# Mutations at the interface of a minibinder and a YdhG-like protein

The target was a YdhG-like domain-containing protein from Alphaproteobacteria.

Target sequence: MAVAEKLSAVDAYLDGLEHRRKAEIETLRRLILAAVPDLVETIKWNAPSFGPGEDDRITMRLHPGDRLQLILHRGAKAGADDFFRFEDPDRLLSWAAPDRGVVTFRDEQDLAAKSAALGEVLRRWVACTTR

Starting minibinder sequence: MSAYALHRRQLLRQFEALFRKFKAKAARGESPQEPLRGMEYIVDQLEGEPEDPAAYREAIRKLERLAAEPGIDAAGLNRIIEMLRALLAQ

The predicted pose of the binder on its target:
């Protein structure tokens, strides 16, 4: 299959994905890579994932339904850290654990409204969790 | 099967693989932190009503058995058990 050989793992995943908000997912993907250009994208946890190497820091949550979220985390190699703290002055994150934050995009307008704050949050998250 | 059902089955297969890695590392005296965190992330992706509740209950039983073994640090396993129970209870 010559065509399949040119797709990245994320491209192939999205091509096969049944999701009403694919255009927004593609926009979100571009925003992530623009905010931190050196991120490696892959499929982990059965979702598009992004990190400075094989250990990811940012993972999409796309199920069930038309869910569109980003999970910001410290990767699989770091232990849980109940004392982890991250400054979020725009309150973009809701916290599933002290070191695991969630950004929710309710619709296309919400994604657009959060775009600038998101870029800054992603840059800081990767910087402070990679050291 | 539906795309959502396939998604959940793929996640459960990954969970089982991570559980085996946890056991192997613990048996060798190595830190099982990486497979433990992986299992947490898998359950975070398991949203919505379980299609096969028996599989979730079996996973809980396996985790409980392991968490009861002498020398096992059960805190992370117990968190995963509670996350799975929450999915069953919805």
């Amino acid at each position: 299959m010559a065509v399949a050989e040119k797709l990245s793992a994320v491209d192939a995943y999205l091509d096969g994905l049944e999701h009403r908000r694919k255009a927004e997912i593609e926009t979100l993907r571009r925003l992530i890579l623009a905010a931190v250009p050196d991120l490696v994208e892959t499929i982990k946890w059965n979702a598009p994932s992004f990190g400075p190497g094989e250990d990811d820091r940012i993972t999409m949550r796309l199920h069930p339904g038309d869910r569109l979220q980003l999970i910001l985390h410290r990767g699989a190699k770091a232990g849980a850290d109940d004392f982890f703290r991250f400054e979020d002055p725009d309150r973009l994150l809701s916290w599933a654990a002290p070191d695991r934050g969630v950004v929710t995009f309710r619709d296309e307008q919400d994604l657009a409204a959060k775009s600038a704050a998101l870029g800054e949050v992603l840059r800081r998250w990767v910087a402070c969790t990679t050291r | 099967m539906s795309a959502y059902a396939l998604h959940r089955r793929q996640l459960l297969r990954q969970f089982e693989a991570l559980f085996r890695k946890f056991k192997a590392k613990a048996a060798r005296g190595e830190s099982p932190q990486e497979p433990l965190r992986g299992m947490e992330y898998i359950v975070d992706q398991l949203e919505g009503e379980p299609e096969d509740p028996a599989a979730y209950r079996e996973a809980i039983r396996k985790l409980e058995r392991l968490a009861a073994e002498p020398g096992i640090d059960a805190a992370g396993l117990n968190r995963i058990i509670e996350m799975l129970r929450a999915l069953l209870a919805q």

All structures and changes in binding were predicted, and none was measured.

## Helix 2 and the adjoining loop

With Q33L+D44Q, the binder's predicted association with the target deteriorated. In the starting design, Q33 of helix 2 lay against target A78 and G79, while binder D44 formed a salt bridge with target R100 and a backbone hydrogen bond to target R61. The variant could not be placed reliably on the target. Removing a negative charge beside an arginine was a plausible cause, but neither mutation was tested alone.

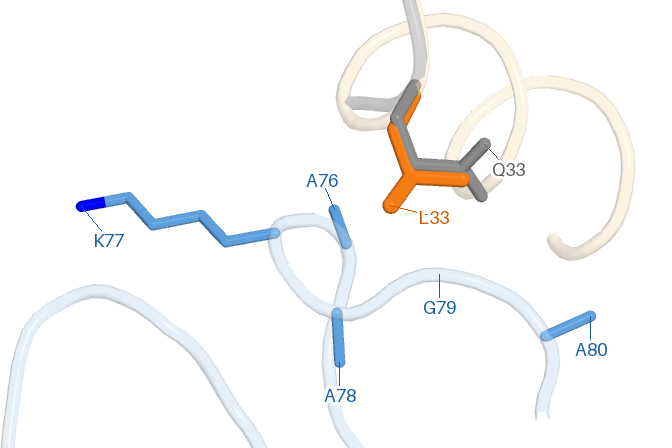
Q33L overlaid on the earlier pose near target A78 and G79, with the old side chain in gray, the new one in orange and target residues in blue. Dashes in these pictures mark polar contacts in a single prediction; the description keeps to bonds found in a majority of the models.

Judged against the running best, still the starting design, the G38A variant's modelled hold was looser. Binder G38 had only grazed target W45, and no dependable bound structure emerged with alanine. Alanine usually suits a helix better than glycine, and the contacts left this loss unexplained.

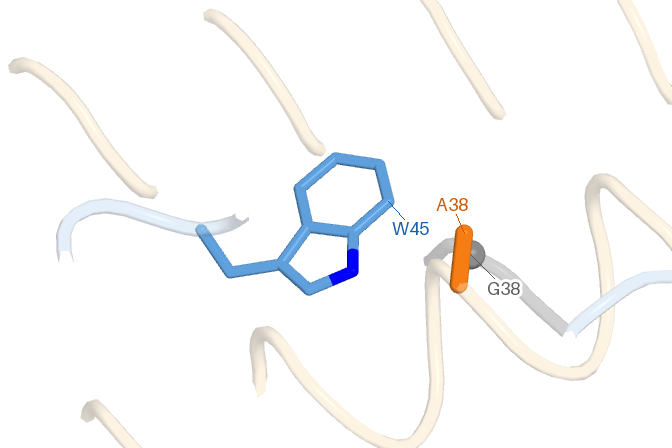
G38A beside target W45.

Put simply, E47Q was predicted to make the binder stick less tightly. E47, in the binder loop after helix 2, had rested against target P64 and formed a salt bridge with target R67. Although the variant's placement was uncertain, glutamine retains roughly the shape of glutamate, so the result pointed to the missing charge.

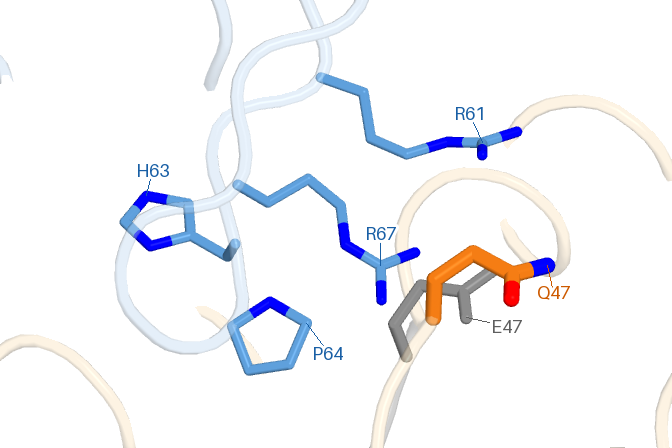
E47Q among target R61, H63, P64 and R67.

## The two helices and the binder loop

As a result of Q10F+Y41L, computed affinity decreased. Binder Q10, on helix 1, had hydrogen-bonded to target N46. Binder Y41 had nestled among target W45, H73, G75 and R100, with hydrogen bonds to H73 and the G75 backbone. Neither replacement side chain could form such bonds, but with no reliable complex and both changes made together, their contributions remained unresolved.

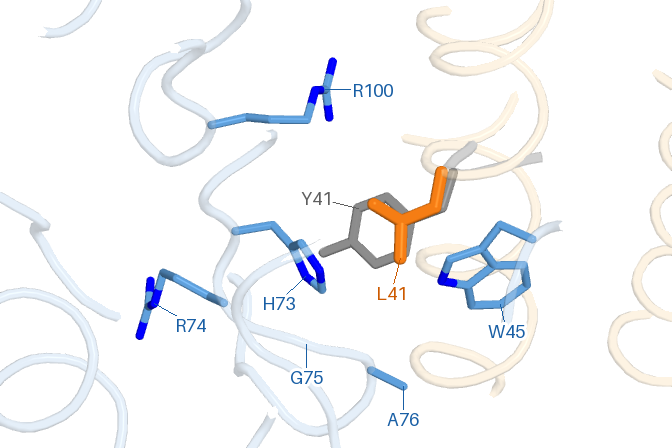
Y41L amid target W45, H73, G75 and R100.

For the Q45V variant, predicted binding was on par with that of the running best. Binder Q45 had contacted target R61 and hydrogen-bonded to the backbone of target M60; valine instead made a backbone hydrogen bond to R61. Among other shifts, binder R37 gained a hydrogen bond to the target G75 backbone, while binder E40 lost its salt bridge with target R100. These exchanges may have balanced, and the mutation was not retained.

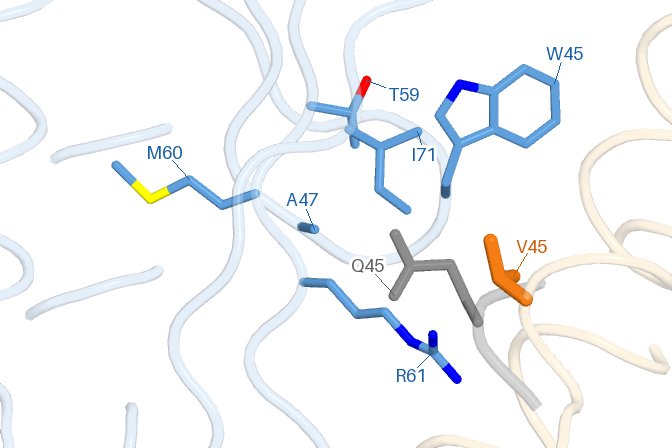
Q45V near target W45, M60 and R61.

G48Y was a predicted loss for binding. The binder's loop glycine had made no persistent target contact, and the tyrosine variant had no well-defined bound position. Lost contacts therefore offered no explanation, although the loop may have needed the small size or backbone freedom of glycine.

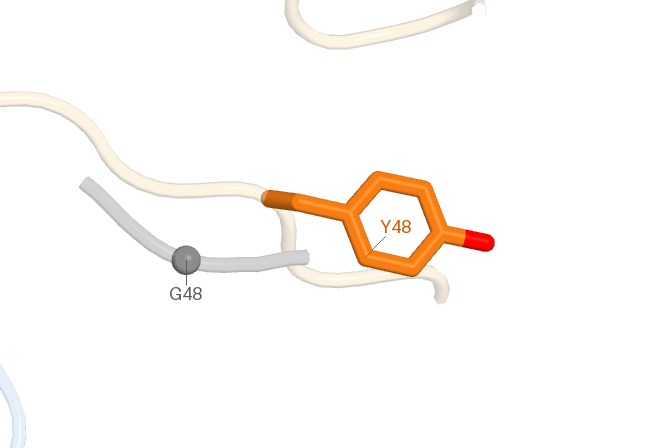
G48Y overlaid on the earlier pose, with no target residue near enough to draw.

With Q10H, the modelled association weakened. The hydrogen bond from binder Q10 to target N46 had no identifiable replacement, since the new complex was uncertain. Histidine can form hydrogen bonds, but its ring may have lacked the reach and flexibility of glutamine, a reading also compatible with the earlier phenylalanine variant.

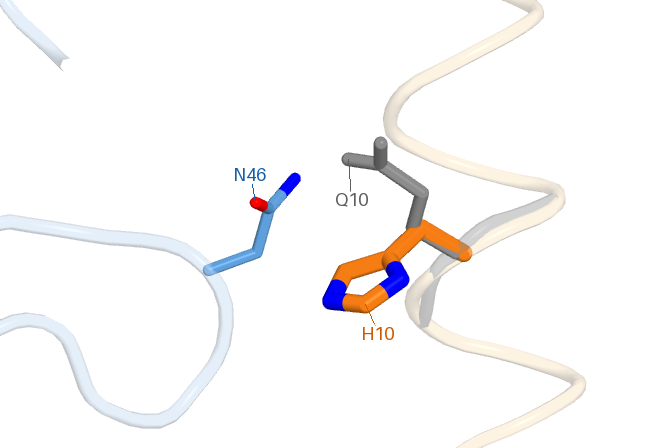
Q10H overlaid on the earlier pose beside target N46.

Compared with the running best, the Y4F+Q33G variant's predicted grip was looser. Binder Y4 had leaned on target H63 and P64, and binder Q33 on target A78 and G79. The pair removed a hydroxyl from the former and the whole side chain from the latter, leaving no trustworthy docking arrangement. Both variants that replaced Q33 had now fared worse, but neither isolated it.

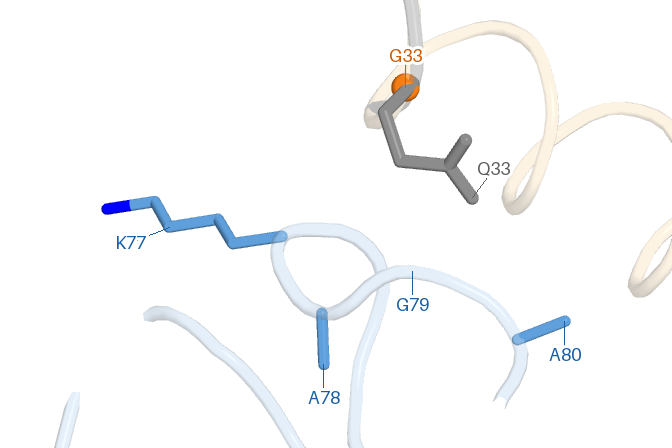
Q33G overlaid on the earlier pose near target K77 to A80.

## The middle of helix 2 and the interface margins

In short, G38E was predicted to make the binder stick far more tightly. Where glycine had merely brushed target W45, glutamate formed a salt bridge with target K44 and lay against target A76. Nearby, binder R37 gained a hydrogen bond to the target G75 backbone and binder Q45 reached target W45, although some packing on target N46 and G79 disappeared. Since alanine had fared worse here, the benefit probably came from the reach and charge of glutamate rather than the removal of glycine. This variant became the running best.

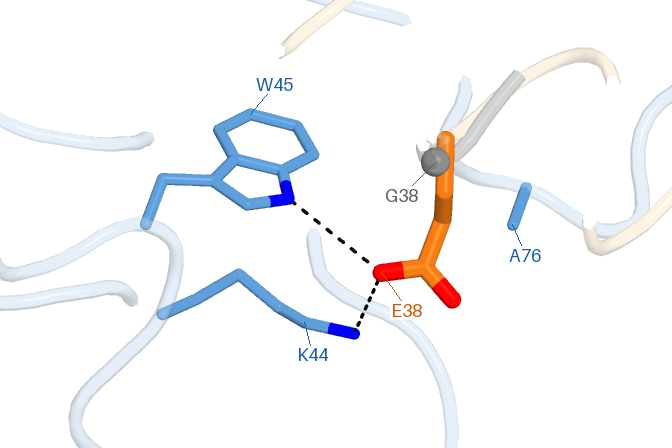
G38E with target K44, W45 and A76.

As a result of adding L18K, expected affinity decreased. Neither leucine nor lysine at this helix 1 position touched the target consistently, so the contacts did not explain the outcome. Replacing a hydrophobic side chain with a charged one may have affected the binder's own packing.

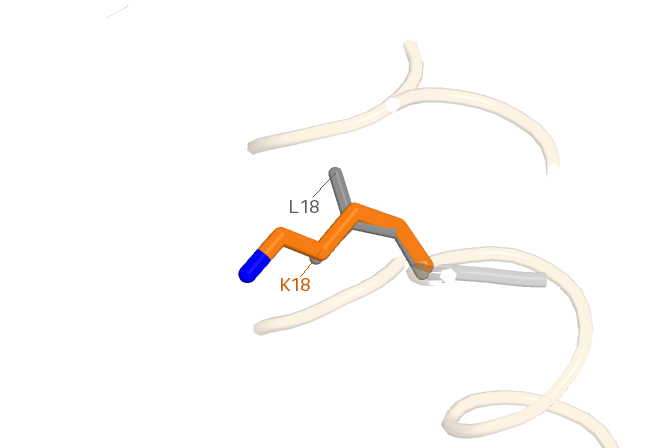
L18K, with no target residue close enough to show.

When E38K+I42M was assessed, its computed binding was far weaker than that of the running best. Binder E38 had paired with target K44, and binder I42 had rested on target W45. No credible complex was obtained. Reversing the charge beside the target lysine could have turned attraction into repulsion, although methionine might also have disturbed packing on the tryptophan.

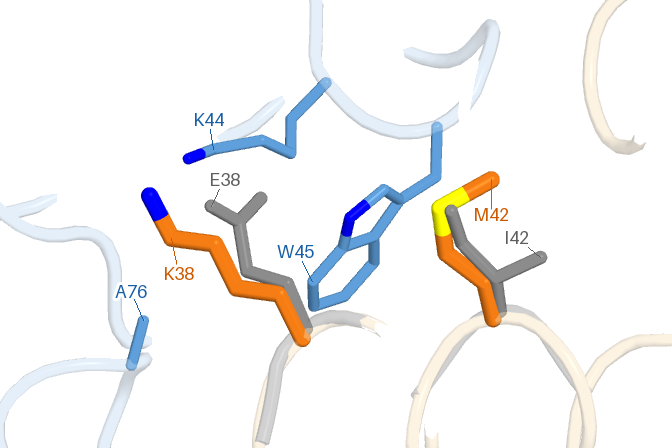
E38K+I42M overlaid on the earlier pose near target K44, W45 and A76.

L18K+E49L was a large predicted gain for binding. Binder position 18 still had no lasting target contact. In the binder loop, however, E49 had likewise had none, whereas leucine settled against target H63 and P64, whose rings offer a suitable surface for a nonpolar side chain. Because L18K alone had been unfavorable, E49L was the likely source of the gain.

The wider interface also adjusted. Binder Y4 gained a hydrogen bond to the target G65 backbone, and binder R37 exchanged its bond to the target G75 backbone for one to G79. Binder Q45 lost contact with target W45, and binder E38 lost its salt bridge with target K44, suggesting that this bridge was dispensable here. Both mutations were carried forward with G38E.

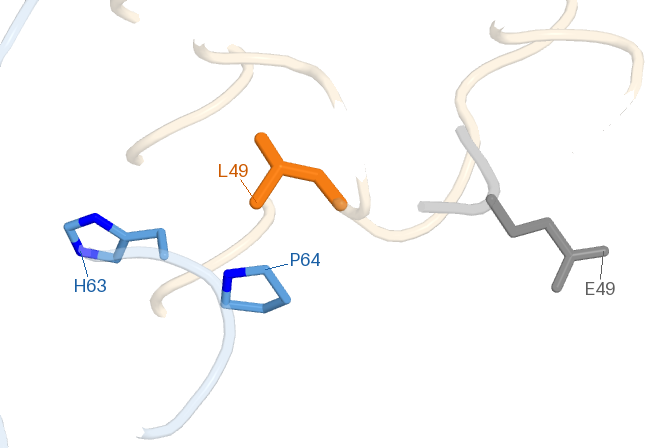
E49L beside target H63 and P64, with the old binder overlaid on the new pose.

## The tyrosine site and the target's arginines

With Y41W, the predicted association deteriorated sharply against the new running best. Binder Y41 had remained among target W45, H73, G75 and R100, hydrogen-bonded to the G75 backbone. The tryptophan variant could not be positioned with confidence. Its larger ring system and lack of a hydroxyl suggested that aromatic character alone was insufficient at this site.

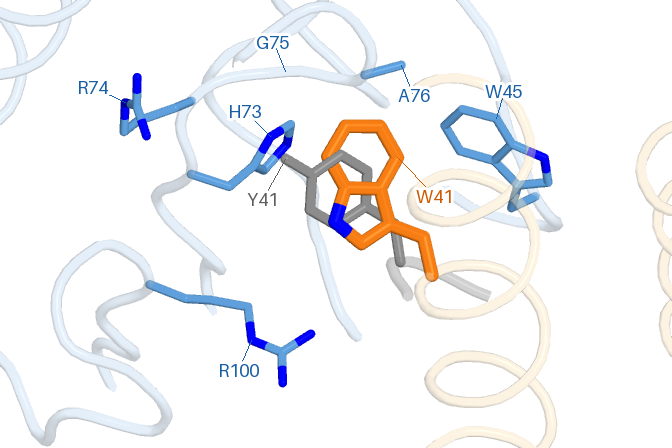
Y41W among target W45, H73, G75 and R100.

Judged against the running best, the E47Q+L49K variant's modelled hold was far looser. Binder E47 had by now formed salt bridges with target R61 and R67, while binder L49 covered target H63 and P64. The variant's binding geometry was unresolved. Neutralizing the acid and replacing leucine with a positive side chain plausibly made the loop a poor match for this basic surface, though the share of each mutation was unknown.

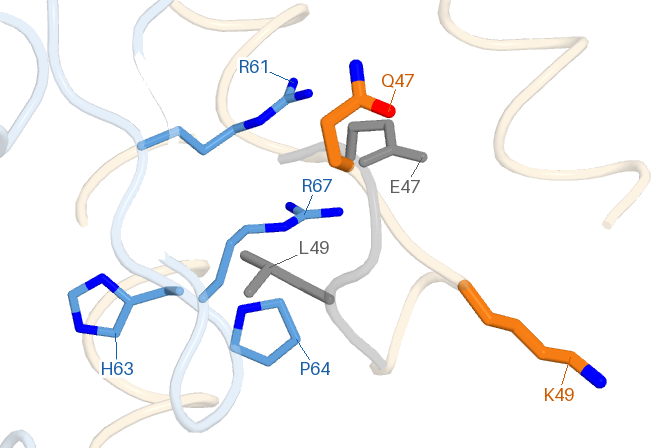
E47Q+L49K overlaid on the earlier pose near target R61, H63, P64 and R67.

Put simply, R37M was expected to make the binder stick much less tightly. Despite lying near the like charges of target R74 and R100, binder R37 had formed a salt bridge with target D99 and hydrogen bonds to the backbone of target A78 and G79. A methionine side chain could supply none of these, which may explain why no convincing complex emerged.

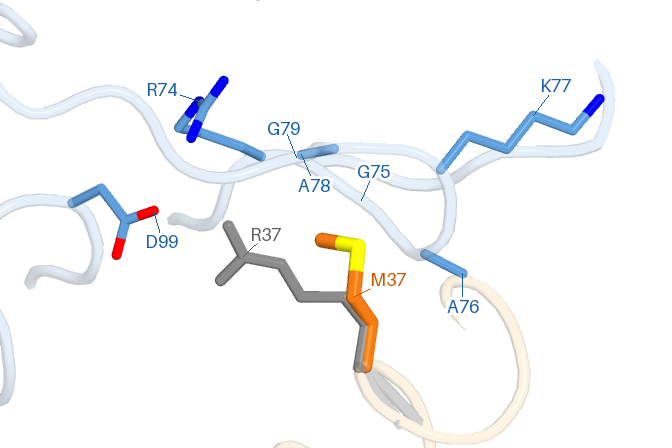
R37M overlaid on the earlier pose near target R74, A78, G79 and D99.

As a result of E40F+G48K, computed affinity fell steeply. Binder E40 had formed a salt bridge with target R100, and binder G48 had skimmed target P64 and R67. The variant had no reliable placement. Phenylalanine removed a complementary charge, while lysine could have strained the loop or repelled target R67, and either might have contributed.

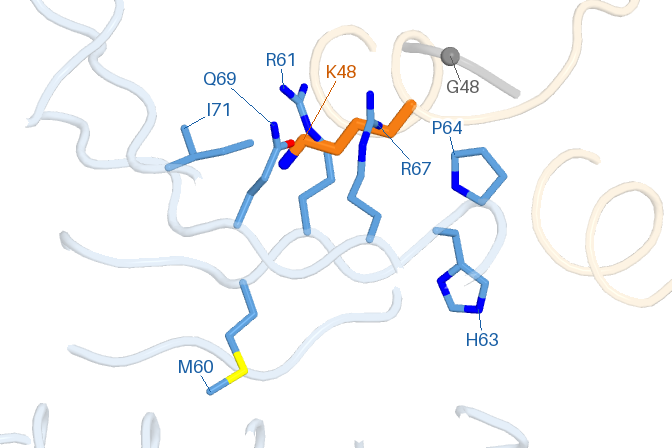
G48K overlaid on the earlier pose near target R61, P64 and R67.

For R37K+Y41E, predicted binding was far weaker than that of the running best. The new contacts could not be established. Lysine retained the charge of binder R37 but lacked its guanidinium group, which is well suited to engaging target D99 and backbone oxygens together. Glutamate removed the ring that binder Y41 had laid against target W45 and H73. Either change could account for the decline.

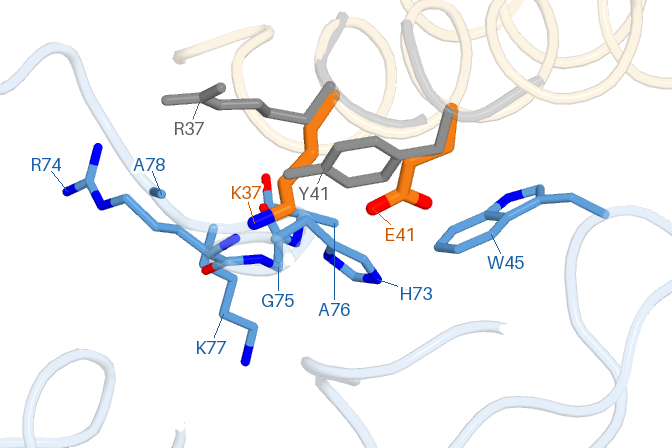
R37K+Y41E overlaid on the earlier pose near target W45, H73, G75 and A78.

D44E was approximately binding-neutral in the prediction. Like aspartate, glutamate made a backbone hydrogen bond to target R61, contacted target I71 and formed a salt bridge with target R100. It added a salt bridge with R61 without evident benefit, perhaps because a longer side chain costs more to immobilize. The running best kept D44.

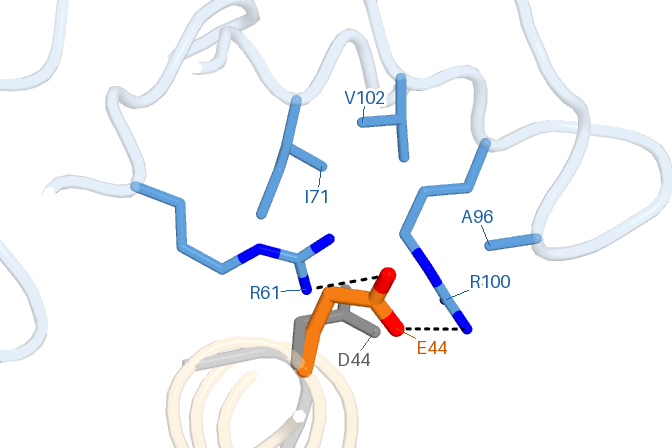
D44E with target R61, I71 and R100.

With G48R, the modelled association deteriorated greatly. Glycine had made only glancing contact with target P64 and R67, and the arginine variant lacked a dependable bound structure. Repulsion from target arginines was possible, but uncharged tyrosine had also been unfavorable here. A need for a small or flexible residue better fitted all the variants at this position.

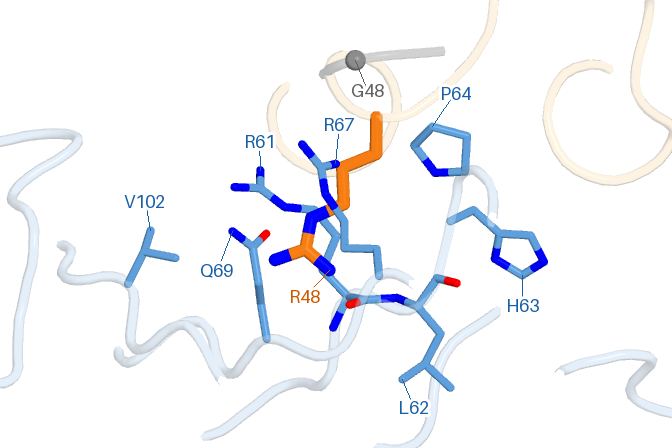
G48R overlaid on the earlier pose near target R61, P64 and R67.

## The interface as a whole

The best design overall was L18K+G38E+E49L, with a confidently modelled interface and far better predicted binding than the starting design.

Final sequence: MSAYALHRRQLLRQFEAKFRKFKAKAARGESPQEPLREMEYIVDQLEGLPEDPAAYREAIRKLERLAAEPGIDAAGLNRIIEMLRALLAQ

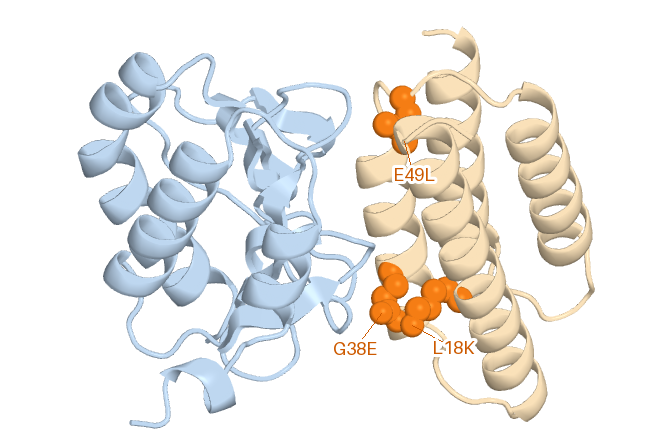
The final complex, with the target in pale blue, the binder in pale orange and side chains differing from the start as orange spheres.

The predictions favored a binder that met this target's basic surface with acidic side chains and covered its exposed rings with nonpolar ones. The large gains were associated with glutamate at binder position 38, finally lying against target W45 and A76, and leucine at position 49, against target H63 and P64. Binder K18 accompanied the latter without evidence of a benefit of its own.

On helix 2, the predictions favored arginine at 37 for target D99 and the backbone of target A78 and G79, and tyrosine at 41 beside target W45 and H73. Acids at binder positions 40, 44 and 47 paired with target R100, R61 and R67, with the clearest evidence for E47. Binder position 44 accepted either acid, and position 45 tolerated valine. Glutamine was preferred at binder position 10, facing target N46, and glycine at 48.

The predictions argued against neutralizing binder E47, enlarging G48, or replacing R37 or Y41, and less directly against positive charges at binder positions 38 and 49. They also showed that an additional salt bridge did not necessarily improve expected affinity.